Side-chain preferences of a minibinder modelled against the protease Prp

The surface covered by the binder was a largely helical face of the ribosomal processing cysteine protease Prp from Acholeplasmataceae. It mixed small and hydrophobic side chains with polar and acidic ones, and the adjoining loops supplied aromatic residues. All structures and outcomes reported here were predictions from a structural model, plausible but never checked by experiment.

The target sequence was: MIQYRFHKDNGTIQNVHVEGHALFGAHGTDIVCSAVSTALIMTANAIEILGFKKQFKVKIESGFFELNVIKSNDTIEGLLKNLEYTMNELETQYKTYIKNQKEG

The starting design, a helical minibinder of 90 residues, was: SSEEEEEREARRRFEELLREMSPEDAEFLARVARRNPVLIEMIGADPELREAARRVVREARRREGSGPAGEALAQMLFLRAIIRVLRRRQ

Co-folded model of the target and the binder:
Amino acid sequence: MIQYRFHKDNGTIQNVHVEGHALFGAHGTDIVCSAVSTALIMTANAIEILGFKKQFKVKIESGFFELNVIKSNDTIEGLLKNLEYTMNELETQYKTYIKNQKEG
Amino acid sequence: SSEEEEEREARRRFEELLREMSPEDAEFLARVARRNPVLIEMIGADPELREAARRVVREARRREGSGPAGEALAQMLFLRAIIRVLRRRQ
Repeated sequence: MIQYRFHKDNGTIQNVHVEGHALFGAHGTDIVCSAVSTALIMTANAIEILGFKKQFKVKIESGFFELNVIKSNDTIEGLLKNLEYTMNELETQYKTYIKNQKEG
Repeated sequence: SSEEEEEREARRRFEELLREMSPEDAEFLARVARRNPVLIEMIGADPELREAARRVVREARRREGSGPAGEALAQMLFLRAIIRVLRRRQ
């Protein structure tokens, strides 16, 4: 089970939290976990490549991804909204494997 | 294990794809993939993603060149291609 959350302040994404047993794990054999891992890594890579490495922090461990925005801009927000859209689409396709961790 | 053998074969097929591309396209794809090793295995294991990789590299380089902007665009185009393939297999 992959669980994800997007935390927003005034409509702007401030934090992304994703966890799951096989996420970034030693066996990347689960295609759903591989797709999620790829989406997270590619988004973080894009922000860094475009020159905004000092405007966010990312923590990646086996089964865990967290991204915190330090100083947002339109590019960072656009990339993170694309990630949110992607995660929501994957949740719809894989309802038994992916869950949005909303407060209720 | 069978899983390790599949991963080795996927990496071999990814390298084969690089040899089939122009030197400039291959170098660009290798740079993009180096930042995300899972992508190497996904492309190598999936003929539809191998075909998409050719189009992604060509489109990203055409639109934004081979520098940082092109690499960022390629990352996002690959993500879109992966989602499209997964959707078809539902």

Each mutant was made from, and compared with, the best design up to that point, called the baseline. All edits were in the binder.

The first edit was Ile83 to Val in helix 5. The model could not place the starting design reliably, so the isoleucine had no assignable partners. The mutant ranked higher and became the baseline. Val83 only grazed target Thr86, Glu89 and Leu90, suggesting that the smaller side chain helped by letting the helix settle against the surface.

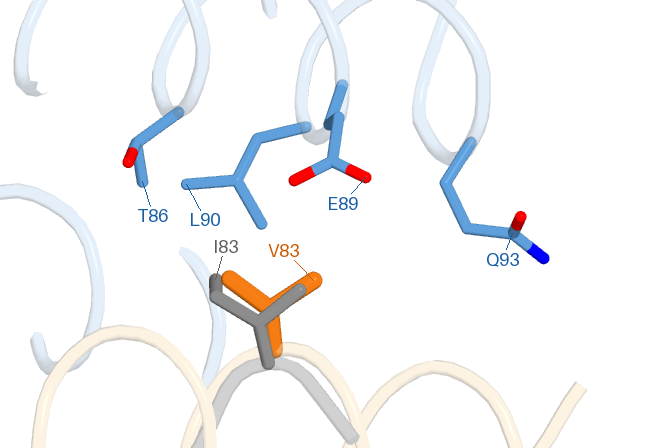
Ile83 to Val, with the old side chain in gray, the new one in orange and target Thr86, Glu89, Leu90 and Gln93 in blue. Here and below, any dashes link polar atoms that lie close in one sampled model; the text counts only contacts that most of the models share.

Leu86 to Phe altered a helix 5 residue that lay against target Ile31 and Tyr94, with a backbone hydrogen bond to the latter. The result was a poorer predicted binder. The ring kept both partners and reached target Ala35, but the hydrogen bond disappeared and binder Ile82 lost its own contact with that alanine. Despite new packing elsewhere, the added bulk probably displaced the helix.

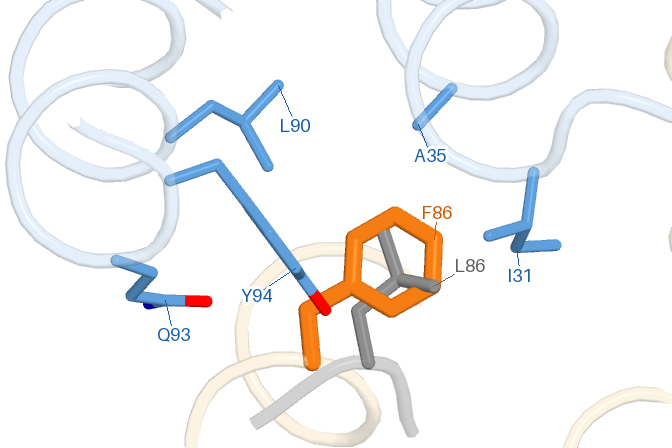
Leu86 to Phe beside target Ile31, Ala35 and Tyr94.

Gln75 to Ile, also in helix 5, replaced a side chain resting on target Met42 and Ala46. This mutant underperformed badly in silico and could not be docked with confidence. The site may have suited glutamine's slender, flexible stem and polar tip, both of which isoleucine lacks.

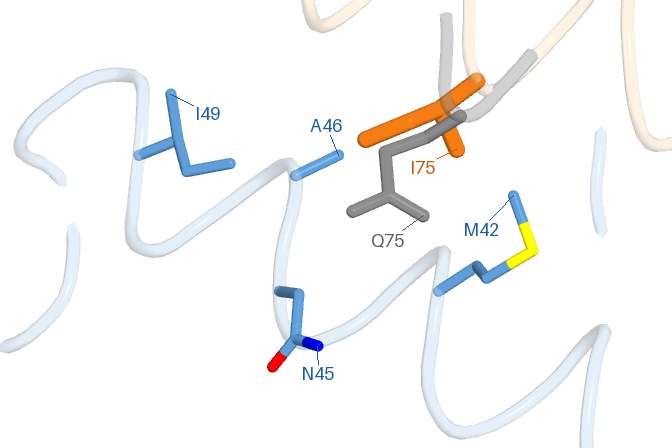
Gln75 to Ile near target Met42, Asn45 and Ala46.

One turn along, Leu79 to Ile changed a residue touching target Ala39 and Thr86. It gave a better predicted binder and was kept. Ile79 retained those partners and added target Met42, although binder Asn36 lost a hydrogen bond to the backbone of target Thr38. Moving the branch point apparently improved the fit without adding volume.

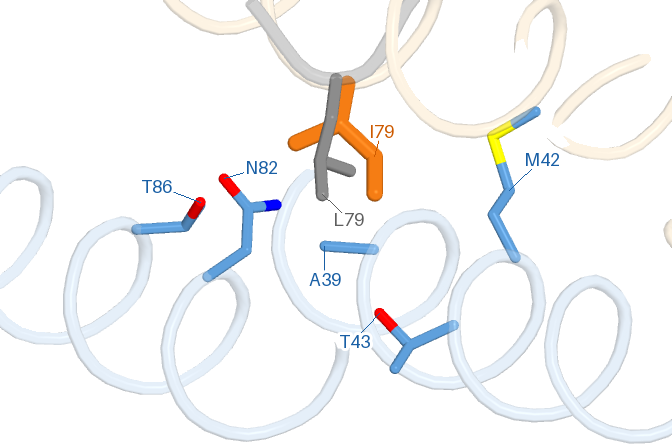
Leu79 to Ile among target Ala39, Met42 and Thr86.

Asn36 to Leu fell in the loop between helices 2 and 3, where the asparagine contacted target Ile41. The mutant ranked far lower, with no dependable placement on the target. Although leucine is a natural partner for isoleucine, asparagine is often better suited to turns and may have maintained the shape of this loop.

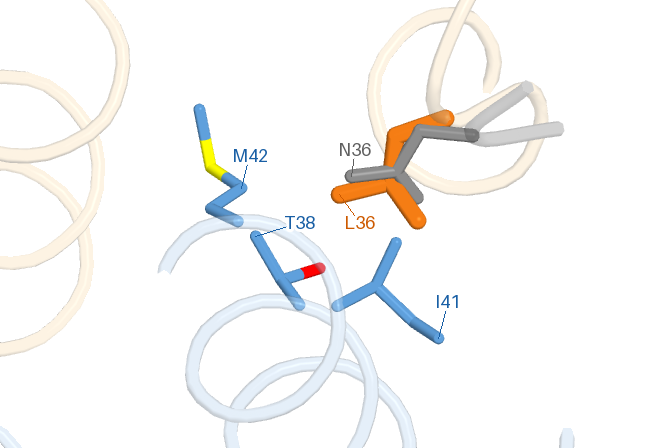
Asn36 to Leu with target Thr38, Ile41 and Met42.

In helix 3, Val38 to Ile enlarged a residue that met target Ser34 and Ser37. It outperformed the baseline in silico and was carried forward. The isoleucine still touched target Ser34 but exchanged Ser37 for Phe24. A slightly larger hydrophobic group plausibly filled this edge of the site more completely.

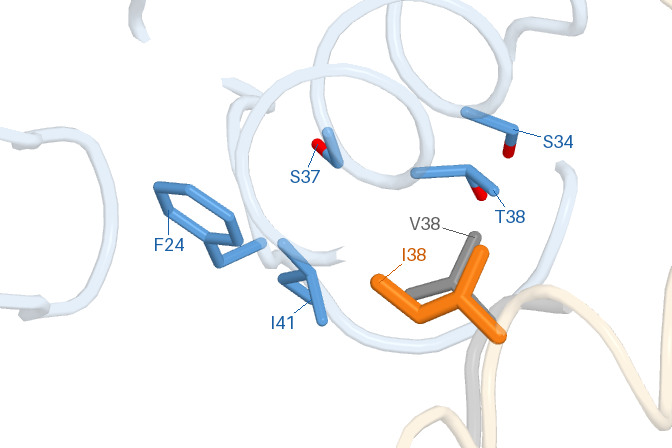
Val38 to Ile facing target Phe24, Ser34 and Ser37.

Glu71 to Asp shortened a helix 5 side chain that leaned on target Ile49. The mutant ranked lower. Aspartate kept that contact, while binder Met42 gained target Ala35 and binder Gln90 lost its packing against target Gln93. Because the charge was unchanged, glutamate's additional methylene was the likely advantage.

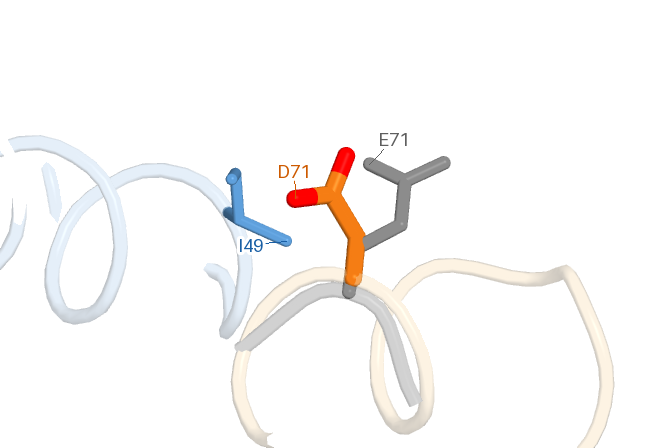
Glu71 to Asp next to target Ile49.

Glu3 to Ala trimmed a residue in helix 1 that touched target His27. The ranking was essentially unchanged, and the baseline kept its glutamate. Alanine made no persistent contact with the target, which implied that this peripheral interaction contributed little.

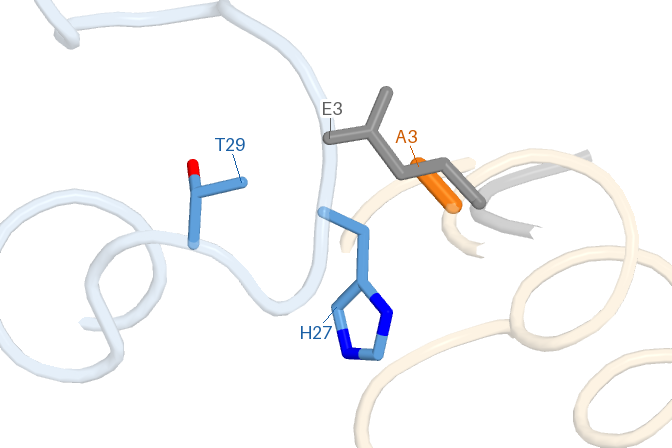
Glu3 to Ala near target His27 and Thr29.

Gln75 to Tyr placed an aromatic ring where the glutamine now touched only target Met42. This was a poorer predicted binder. Tyrosine spread across target Met42, Asn45 and Ala46, but binder Glu71 lost its hold on target Ile49. The ring may have crowded a site better served by a narrow, flexible side chain.

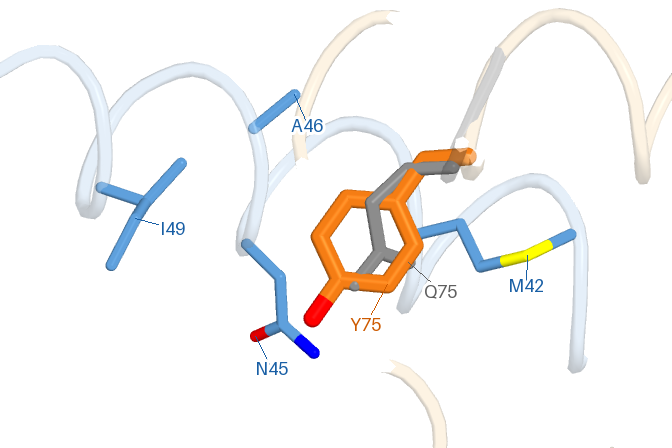
Gln75 to Tyr alongside target Met42, Asn45, Ala46 and Ile49.

At the binder's C-terminus, Gln90 to Phe replaced a residue that lay against target Gln93 and Tyr94 and hydrogen-bonded to the backbone of the former. The ranking fell steeply, and the model no longer settled on a credible complex. A phenylalanine side chain cannot form that hydrogen bond, which may have secured this end of the binder.

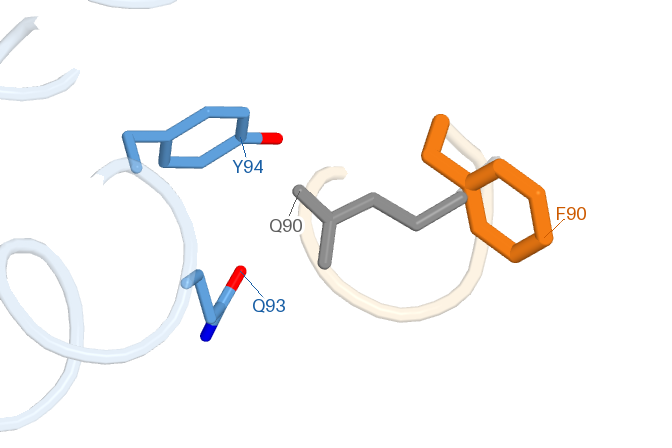
Gln90 to Phe, superimposed on the baseline pose, with target Gln93 and Tyr94.

Ile38 to Glu introduced a charge where helix 3 met target Phe24 and Ser34. The mutant was a much poorer predicted binder. Glutamate traded those contacts for a hydrogen bond to target Thr38. Its neighbours also found new partners, while binder Asn36 left target Ile41 and binder Leu39 left target Thr38. The new polar interactions apparently could not repay the lost packing and the cost of partly burying a charge.

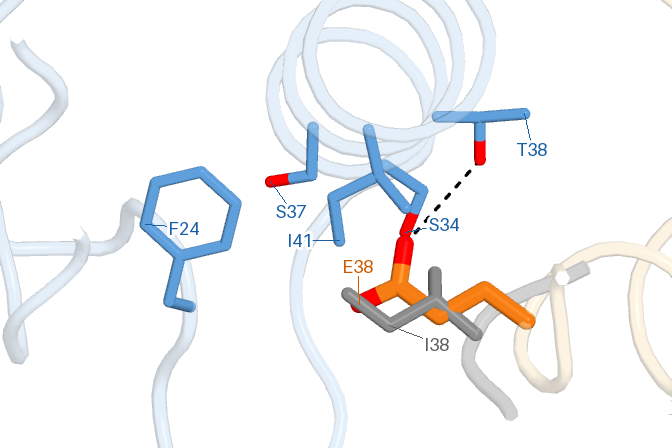
Ile38 to Glu with target Phe24, Ser34 and Thr38.

Leu86 to Ser put a small polar group in place of the leucine lying on target Ile31 and Tyr94. It underperformed in silico by a wide margin. Ser86 touched target Tyr94 and made a backbone hydrogen bond to it, but did not reach Ile31, and binder Ile38 and Leu39 also lost contacts. Leucine seemed to offer a suitable volume here, with serine too small and phenylalanine too large.

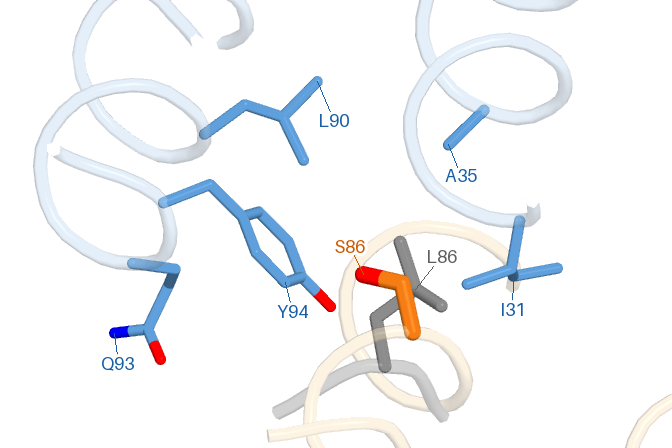
Leu86 to Ser beside target Ile31 and Tyr94.

In the binder's helix 3, Met42 to Leu exchanged a side chain in contact with target Ser34. The mutant ranked below the baseline. Leucine kept that partner and added target Thr38, so the contacts alone did not explain the decline.

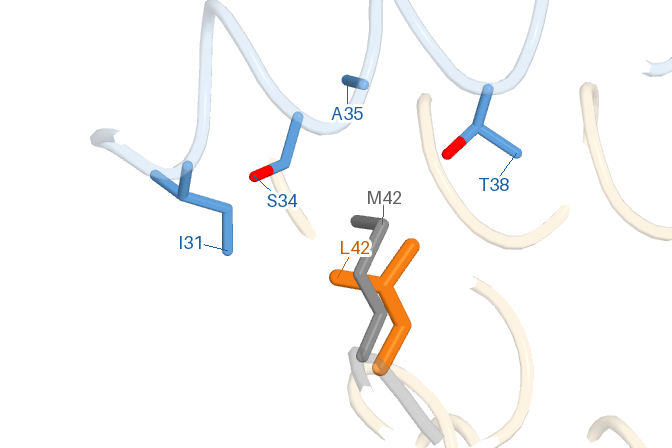
Binder Met42 to Leu near target Ser34, Ala35 and Thr38.

Ala72 to Met lengthened a helix 5 residue that sat against target Ala46 and Leu50. A far poorer predicted binder resulted, and its position on the target was uncertain. The helices probably approached too closely here to accommodate methionine.

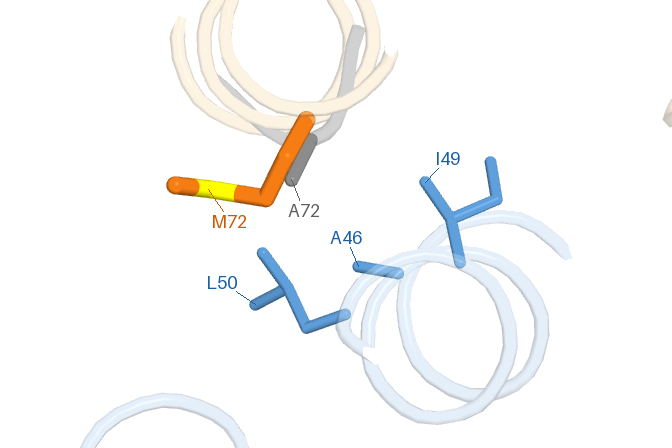
Ala72 to Met opposite target Ala46, Ile49 and Leu50.

Arg35 to Glu reversed a charge in helix 2. The arginine formed a salt bridge with target Glu48 and engaged target Asn45 through packing and a backbone hydrogen bond. The mutant ranked much lower and yielded no trustworthy complex. Placing one carboxylate opposite another presumably turned attraction into repulsion.

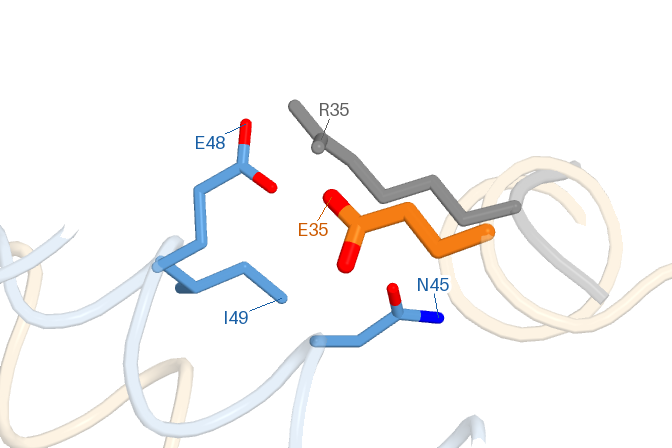
Arg35 to Glu, overlaid on the baseline pose, with target Asn45, Glu48 and Ile49.

Val32 to Ile, also in helix 2, involved a residue with no consistent target contact. This mutant outperformed the baseline in silico and replaced it. Ile32 likewise stayed clear of the target, but binder Met42 gained target Ala35 while binder Leu39 lost target Met42. The benefit was probably indirect, perhaps through internal packing that adjusted helix 3.

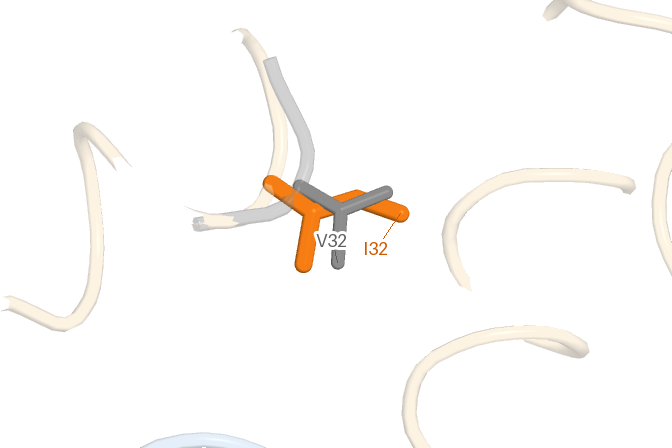
Val32 to Ile, with no target residue near enough to be shown.

Leu39 to Tyr changed a helix 3 residue resting on target Thr38. It underperformed severely in silico, and no reliable binding arrangement emerged. The long, rigid phenol may have been too large for the space between the helices.

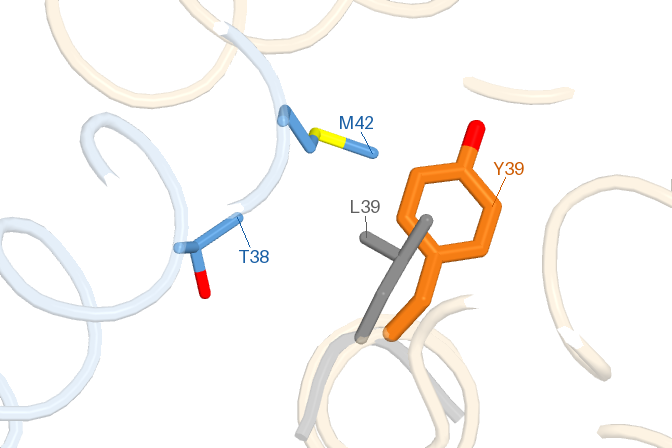
Leu39 to Tyr by target Thr38 and Met42.

Ala72 to Met was then made in the baseline carrying Ile32, where the alanine still touched target Ala46 and Leu50. Once again the mutant ranked far lower and could not be placed with confidence. The repetition supported the inference that this position had little spare room.

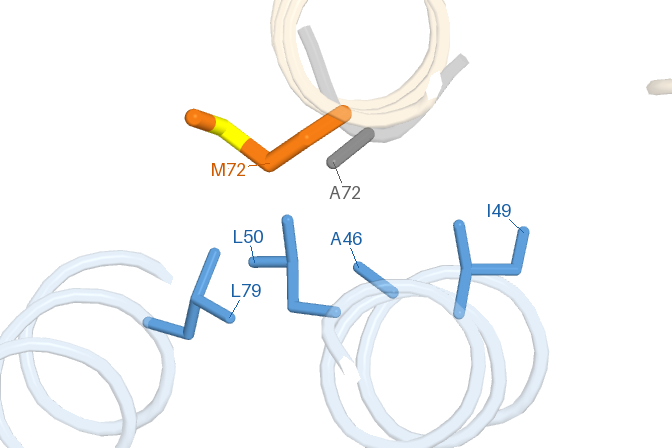
Ala72 to Met with target Ala46, Ile49, Leu50 and Leu79.

Ile38 to Val restored the starting residue at a helix 3 position that now contacted only target Ser34. The reversion was a poorer predicted binder. Valine touched the same serine, leaving the difference unexplained by its contacts. Isoleucine had thus been preferred in two backgrounds, even without a steady contact with target Phe24.

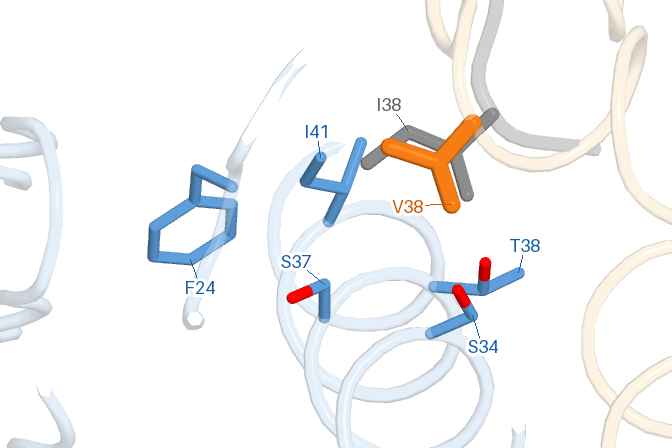
Ile38 to Val near target Phe24, Ser34 and Ser37.

The best design overall combined Val32 to Ile, Val38 to Ile, Leu79 to Ile and Ile83 to Val. It ranked far above the starting design and had a confidently predicted interface.

Its sequence was: SSEEEEEREARRRFEELLREMSPEDAEFLARIARRNPILIEMIGADPELREAARRVVREARRREGSGPAGEALAQMLFIRAIVRVLRRRQ

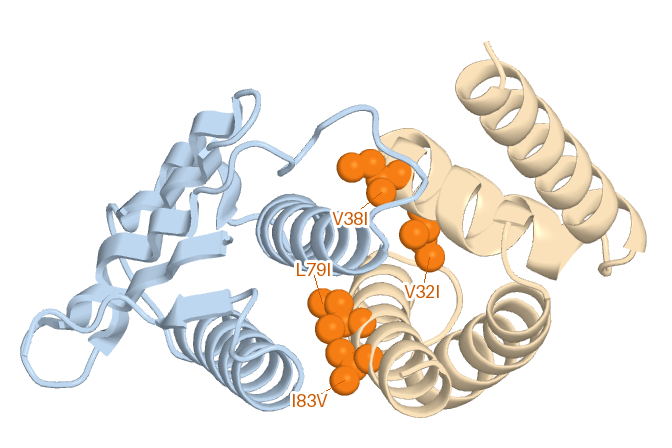
The final complex, with the target in pale blue, the binder in pale orange and the side chains that differ from the start as orange spheres.

Taken together, the predictions favored a binder that laid closely sized hydrophobic side chains along the target's helices. On binder helix 5, this meant a small Ala72 against target Ala46 and Leu50, Ile79 against target Ala39, Met42 and Thr86, a compact Val83 by target Leu90, and Leu86 against target Ile31 and Tyr94. Binder Pro68, Met76, Phe78 and Ile82 extended this face, and Arg80 paired with target Glu89, although none of these was varied. On helix 3, the preferred residues were Ile38, Leu39 and Met42, covering target Ser34, Ala35 and Thr38, with Ile32 apparently helping from outside the interface.

Around this core, the predictions favored retaining the binder's polar residues: a positive Arg35 opposite target Glu48, Asn36 in the loop, the long, flexible Glu71 and Gln75, and Gln90 hydrogen-bonded to the backbone of target Gln93. They disfavored added bulk at binder positions 39, 72, 75 and 86, a negative charge at 35 or 38, a small polar residue at 86, and hydrophobic replacements at 36, 75 or 90. Every predicted gain came from adding, removing or moving a single methyl group on a side chain that was already aliphatic.